The target was a phosphate ABC transporter substrate-binding protein from Oxalobacteraceae.

Target sequence: MKKSITGLIISLSLCVIYNPVWADFVVVVNPKSPTTAISKDQIAQYFLGNTSTFTPIDLAEGSPIRVEFYKTITDKDPSQVRAIWSKLVFTGKAKPPKQFSSSDEVKKQVGSDINAIGYIEKAAVDSTVRVIYPAN

Starting binder sequence: SEELEEVVEAFEEGIDSLEKPMEAWRYLLRFIKQQTKDDPRLYRRYLRRIRRIYRRFRRRHPGFEFDIDQ

Folding the sequences together gives this model.
Amino acid sequence: MKKSITGLIISLSLCVIYNPVWADFVVVVNPKSPTTAISKDQIAQYFLGNTSTFTPIDLAEGSPIRVEFYKTITDKDPSQVRAIWSKLVFTGKAKPPKQFSSSDEVKKQVGSDINAIGYIEKAAVDSTVRVIYPAN
Amino acid sequence: SEELEEVVEAFEEGIDSLEKPMEAWRYLLRFIKQQTKDDPRLYRRYLRRIRRIYRRFRRRHPGFEFDIDQ
């Protein structure tokens, strides 16, 4: 029954290929932030309106990595994210996150505010910010 | 369209209590434009609805000015 073993190996290879943790973004905080570890679910809460721990710093609606960020972190598309934030704003529960046009602008904001959390292109990482997600 | 309806209802219920109503009106208009960017007929339907909300709001706040038709 070597056919069954070969079929399993092929299926496992396809699962690995189709389920990579692949993102062009990293999540960053101020280098002096006291937070050392953060879960994906915590990041999701911050970017969906729980601003008690971190102030979320967003990229503009046209940014390519913004769609990937929200889908990866929250499993939501731009329409869903806009609706969630709009309801919070109109019920007085939150202010909308500031949106910036580039990873460079996000880095400036995160580097100047110990309470900020943002996401940037992976290639834009430098010493002005600290990567907190993915871990390591 | 259920998300659109829920947001507009939340706005109508909350607008009189918000600290910065001008910013809230701008945010609503941007939200409607973005949610309806691929459906001009739906955009115009919601624009008519938010104009009615605005007219009622102006009666309660007669000094308030906002260009809803921008």
């Amino acid at each position: 029954m070597k056919k069954s073993i070969t079929g399993l190996i092929i299926s496992l290879s396809l699962c690995v290929i189709y389920n990579p943790v692949w993102a062009d973004f990293v999540v960053v905080v101020n280098p002096k932030s006291p937070t050392t570890a953060i879960s994906k679910d915590q990041i999701a809460q911050y970017f969906l309106g729980n601003t008690s721990t971190f102030t979320p710093i967003d990229l503009a609606e046209g940014s390519p990595i913004r769609v990937e960020f929200y889908k990866t972190i929250t499993d939501k598309d731009p329409s869903q994210v806009r609706a969630i934030w709009s309801k919070l704003v109109f019920t007085g529960k939150a202010k909308p996150p500031k949106q910036f046009s580039s990873s460079d602008e996000v880095k400036k904001q995160v580097g100047s505010d110990i309470n900020a959390i943002g996401y940037i292109e992976k290639a834009a990482v430098d010493s002005t910010v600290r990567v907190i997600y993915p871990a390591n | 369209s259920e998300e659109l309806e829920e947001v507009v209802e939340a706005f109508e219920e909350g607008i009189d209590s918000l600290e910065k109503p001008m910013e809230a009106w701008r945010y609503l208009l941007r939200f409607i434009k973005q949610q309806t960017k691929d459906d001009p007929r739906l955009y115009r339907r919601y624009l008519r609805r938010i104009r009615r909300i605005y007219r009622r709001f102006r009666r309660r706040h007669p000094g308030f000015e906002f260009d809803i038709d921008q």

All structures and binding outcomes described here were computed by a predictive model, and none was measured.

## Round 1: L28K and Q34K

The starting design, as the first incumbent, received L28K and Q34K in its second helix. L28 had packed against target F90, and Q34 against target R82.

Predicted affinity decreased sharply, and both mutations were dropped. The model could not place the variant reliably. Lysine may have been unwelcome beside an aromatic ring, beside a positively charged arginine, or both.

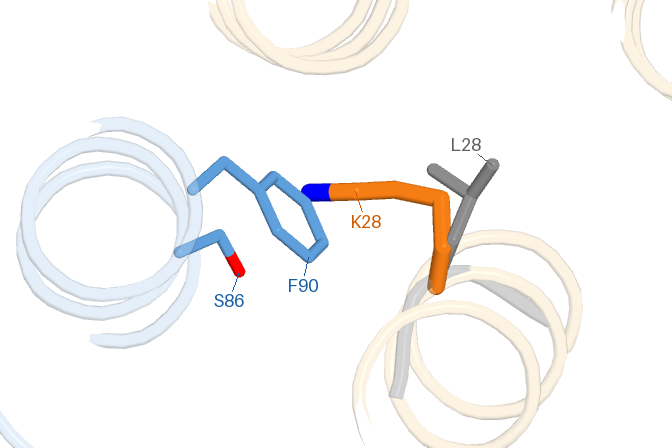
L28K is superimposed on the incumbent's pose near target S86 and F90, with the old side chain gray, the new one orange and target residues blue. Dashes in these pictures mark polar contacts in a single prediction; some don't hold up in repeat predictions, and the text doesn't count them.

## Round 2: F11Y and Y27N

F11Y altered a first-helix residue that touched target F90. Y27N replaced a second-helix ring lying against target S86, V89, F90 and P96.

The pair ranked far below the incumbent, with no dependable binding geometry. Asparagine probably could not cover the largely nonpolar patch under Y27, although the hydroxyl added at binder position 11 could also have been responsible.

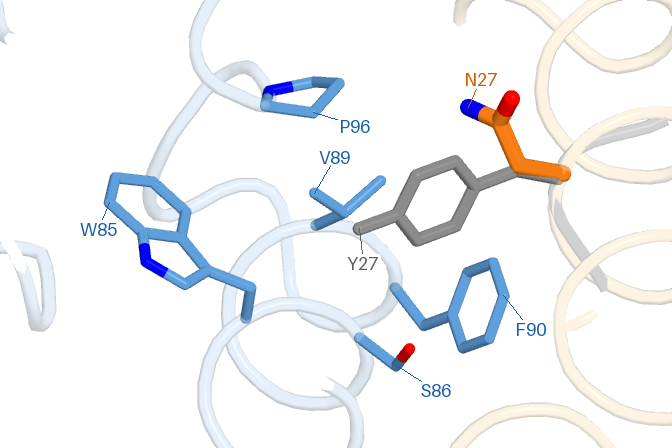
Y27N is superimposed on the incumbent's pose near target W85, S86, V89, F90 and P96.

## Round 3: F11W and L28I

F11W and L28I changed binder residues that met target F90 from different helices.

The predicted effect was strongly negative, and the docking became uncertain. Both side chains stayed hydrophobic, which suggested that shape mattered here: tryptophan is bulkier than phenylalanine, and isoleucine branches closer to the backbone than leucine. Their effects could not be separated.

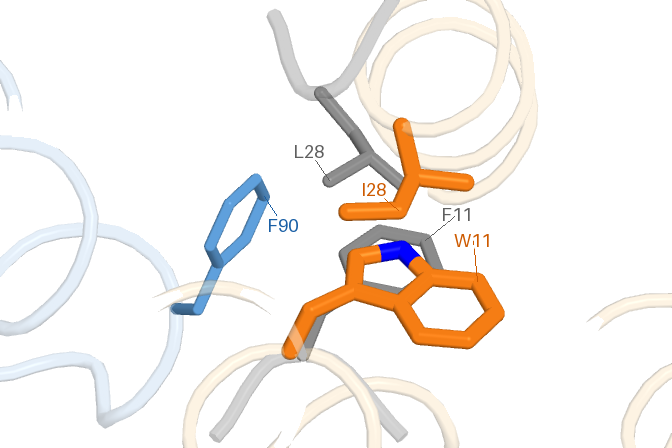
F11W and L28I are shown with target F90.

## Round 4: F31L

F31L removed a second-helix ring that rested on target R82, A83 and S86.

This variant greatly underperformed in silico. L31 only grazed target R82 and S86. Binder A24 gained contact with target F90, but the binder lost E3's hydrogen bond to target S79, V7's packing on target K87 and Q34's on target R82. The broad ring had apparently helped seat both helices.

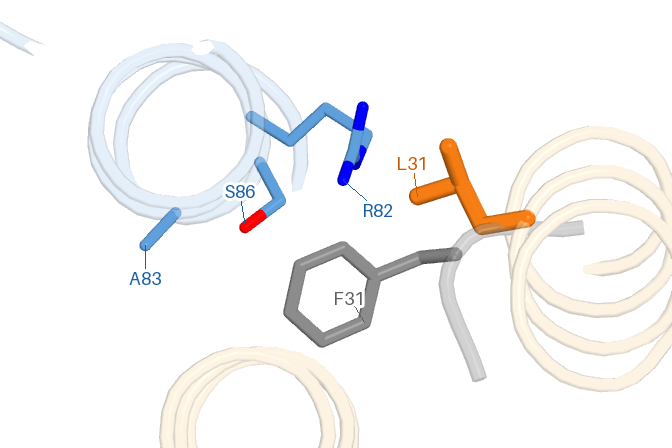
F31L is shown with target R82, A83 and S86.

## Round 5: E3K and L28V

E3K reversed the charge of a first-helix residue that hydrogen-bonded to target S79 and touched target Q80 and A83. L28V shortened a side chain contacting target F90.

The design ranked much lower and had no trustworthy pose. Lysine cannot accept a hydrogen bond as glutamate does, and valine may have fallen short of the target's ring; either could have contributed.

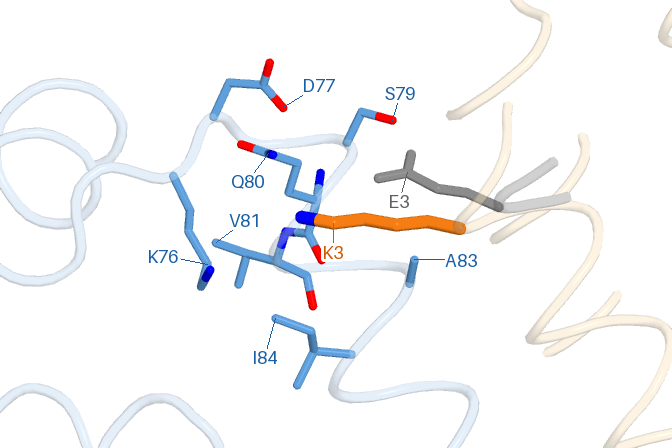
E3K is superimposed on the incumbent's pose near target residues including S79, Q80 and A83.

## Round 6: Q34N and Q35I

Q34N and Q35I changed neighbors in the second helix. Q34 had leaned on target R82, while Q35 had hydrogen-bonded to target R82 and to target S79, including its backbone.

Predicted affinity fell steeply, and the binder's placement became doubtful. Isoleucine's side chain cannot form hydrogen bonds, a plausible cause, though the shorter asparagine may have shared the blame.

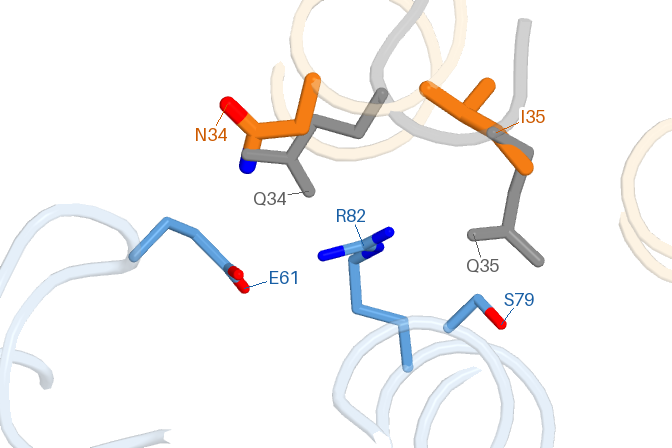
Q35I and Q34N are shown with target E61, S79 and R82.

## Round 7: L18R

L18R changed a leucine in the loop after the first helix, where it packed on target F90.

The variant ranked lower. R18 formed a hydrogen bond to the backbone of target V89, but its position no longer packed on F90, and binder V7 lost contact with target K87. The new bond evidently did not repay the lost packing.

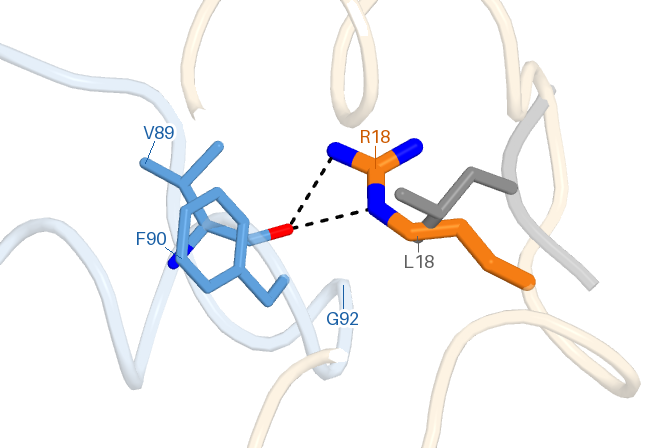
L18R is shown with target V89, F90 and G92.

## Round 8: L18E

L18E put a negative charge in place of the same leucine against target F90.

The predicted effect was heavily negative, with no reliable complex. Both charges had now fared poorly, suggesting a preference for nonpolar contact. Unlike arginine, glutamate also could not donate a hydrogen bond to the target backbone.

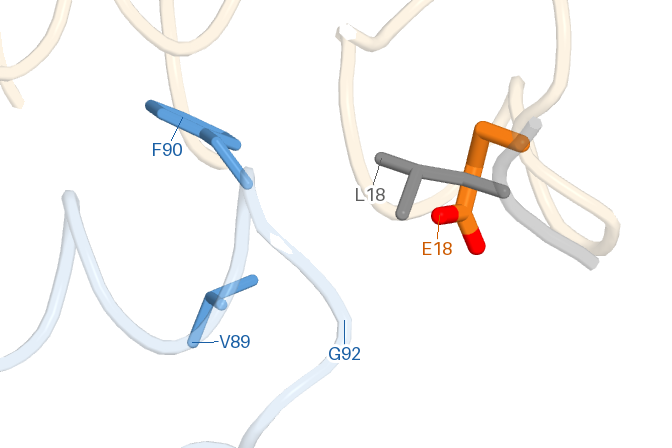
L18E is superimposed on the incumbent's pose near target V89, F90 and G92.

## Round 9: Q35T

Q35T substituted a shorter polar residue for the glutamine bonded to target S79 and R82.

It underperformed the incumbent in silico. T35 merely brushed target R82 and made none of those hydrogen bonds, while binder V7 again lost target K87. Polarity alone seemed insufficient without glutamine's reach.

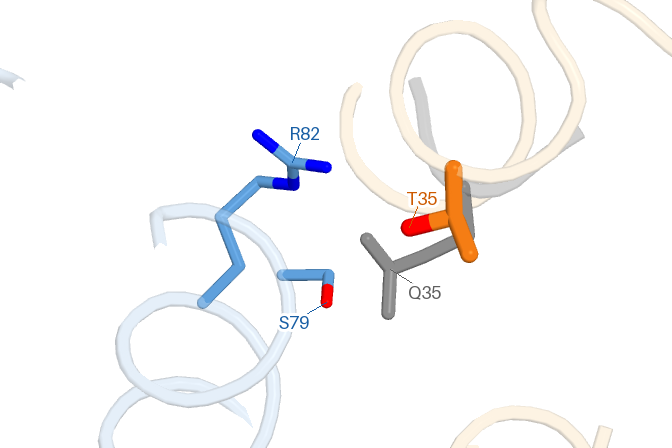
Q35T is shown with target S79 and R82.

## Round 10: F11M

F11M exchanged the binder ring touching target F90 for a flexible, nonpolar chain.

Predicted affinity decreased greatly, and the model found no convincing arrangement. Because this mutation stood alone, it showed that position 11 was itself sensitive, perhaps because methionine lacked a rigid, flat face.

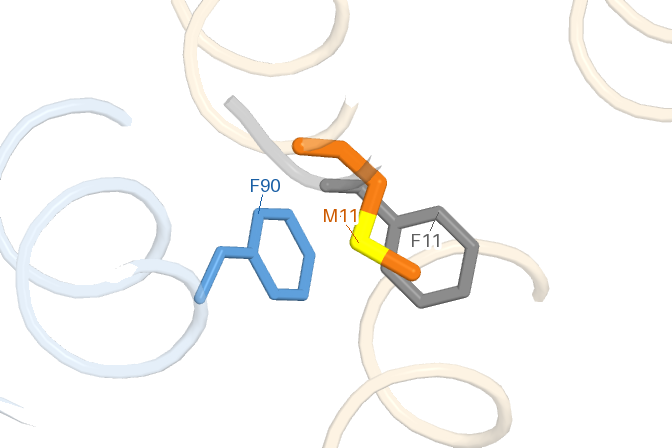
F11M is shown with target F90.

## Round 11: F11L

F11L tried a compact, branched side chain in place of that phenylalanine beside target F90.

This too ranked far lower and left the pose unresolved. Hydrophobicity was apparently not enough. The tyrosine and tryptophan variants, though each carried another mutation, gave no sign that other rings would serve.

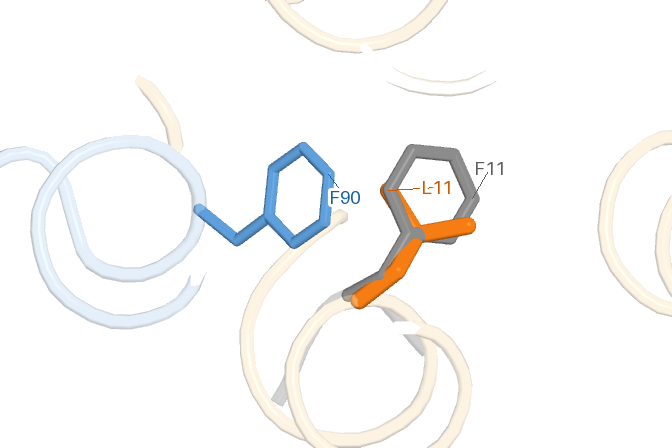
F11L is shown with target F90.

## Round 12: V7L

V7L enlarged a first-helix residue nestled among target A83, S86, K87 and F90.

The variant badly underperformed in silico and could not be docked with confidence. Leucine probably crowded a space that valine already filled. The starting design remained the incumbent.

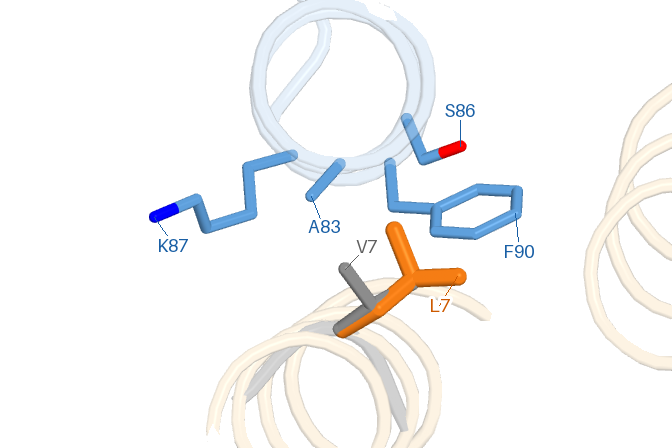
V7L is superimposed on the incumbent's pose near target A83, S86, K87 and F90.

## Round 13: L4M

L4M changed a first-helix residue with no persistent target contact.

Predicted affinity increased, and this variant became the incumbent. M4 made no lasting contact either, and binder E3 lost its hydrogen bond to target S79, so that bond appeared dispensable. The contacts did not explain the gain.

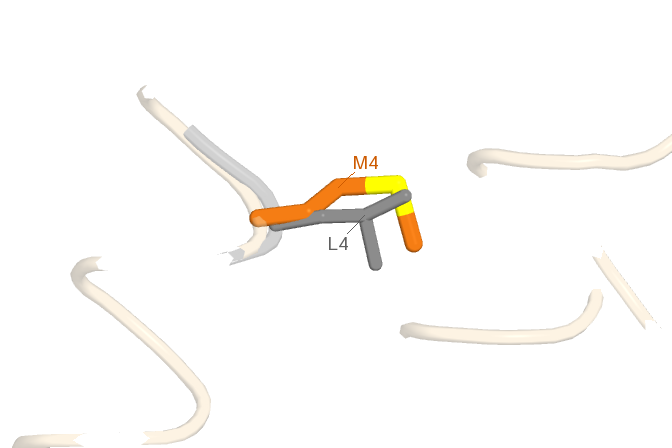
L4M is shown with no target residue close enough to be drawn.

## Round 14: Q35R

Q35R was made in the L4M design, where Q35 hydrogen-bonded to target R82 and the backbone of target S79.

The predicted effect was strongly negative, no credible pose emerged, and the mutation was discarded. Arginine placed a positive charge near target R82 and could not accept a hydrogen bond from it. As with threonine and isoleucine, the replacement probably could not reproduce glutamine's bonding geometry.

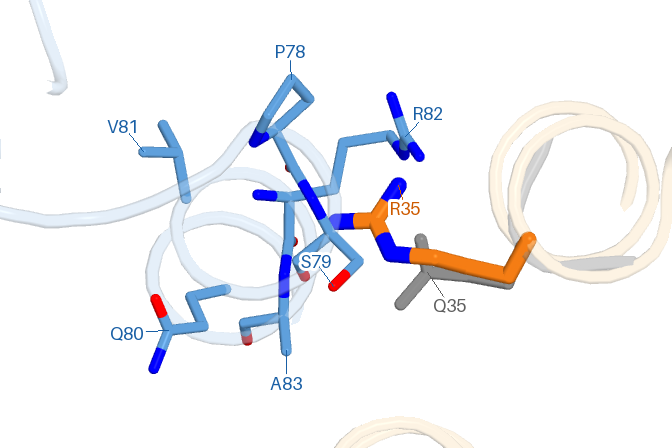
Q35R is superimposed on the incumbent's pose near target residues including S79 and R82.

## Round 15: G14N and L47K

G14N added a side chain where the first helix had only skimmed target F90. L47K changed a third-helix residue that had no consistent target contact.

The pair outperformed the incumbent in silico, and both were carried forward with L4M. N14 packed on target F90, while K47 still lacked a stable contact. Fuller coverage of the ring was a plausible reason, but neither mutation was tested alone.

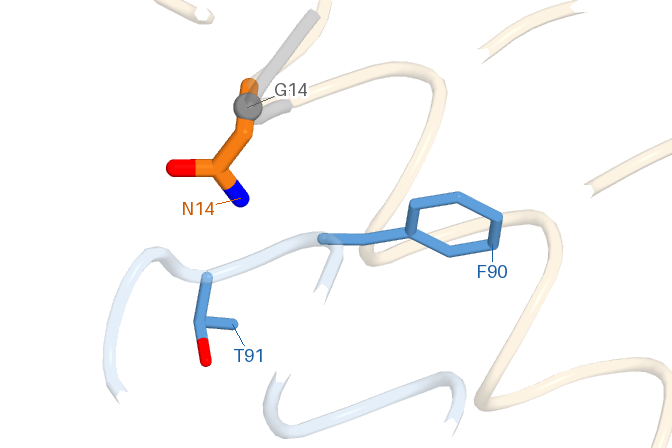
G14N is shown with target F90 and T91.

## Round 16: N14D and F31L

N14D placed a charge where asparagine packed on target F90. F31L again removed the binder ring lying on target R82, A83 and S86.

The variant ranked far below the incumbent, without a dependable pose, and was set aside. F31L alone had been very damaging in round 4, so little could be concluded about aspartate.

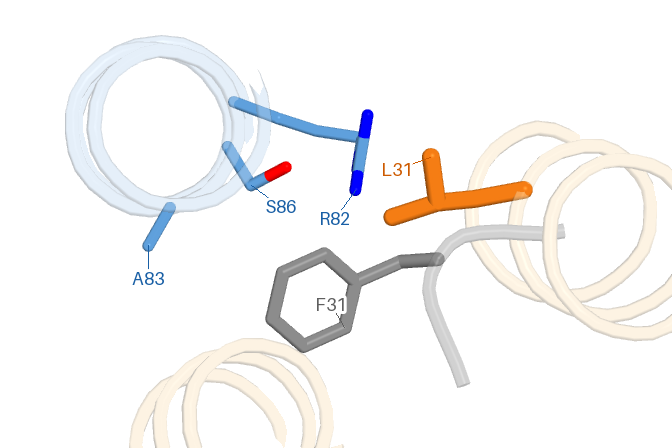
F31L is shown with target R82, A83 and S86.

## The final design

The best design carried L4M, G14N and L47K. It ranked far higher than the start, and its interface was predicted with confidence.

Final binder sequence: SEEMEEVVEAFEENIDSLEKPMEAWRYLLRFIKQQTKDDPRLYRRYKRRIRRIYRRFRRRHPGFEFDIDQ

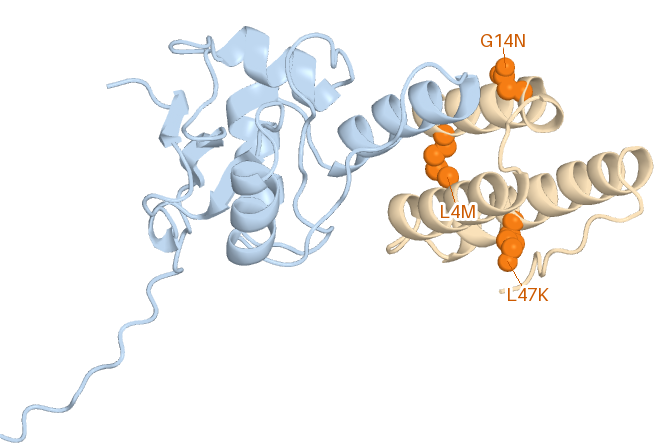
The final complex is shown with the target pale blue, the binder pale orange and the side chains that differ from the start as orange spheres.

The predictions favored close packing around target F90, supplied by binder V7, F11, N14, L18, Y27 and L28. Single mutations supported a small valine at position 7, phenylalanine at 11 and nonpolar leucine at 18. The case for asparagine at 14, tyrosine at 27 and leucine at 28 rested only on paired mutations.

Further along the target helix, the model preferred an aromatic ring at binder position 31, over target R82, A83 and S86, and glutamine at 35 to hydrogen-bond with target S79 and R82. Binder E3 and Q34 added packing, and E6 kept an untested salt bridge with target K87.

The predictions argued against extra bulk at binder position 7, charge at 18, nonaromatic substitutes at 11 or 31, and shorter or positively charged residues at 35. They favored preserving the existing fit and making changes at positions with little or no target contact.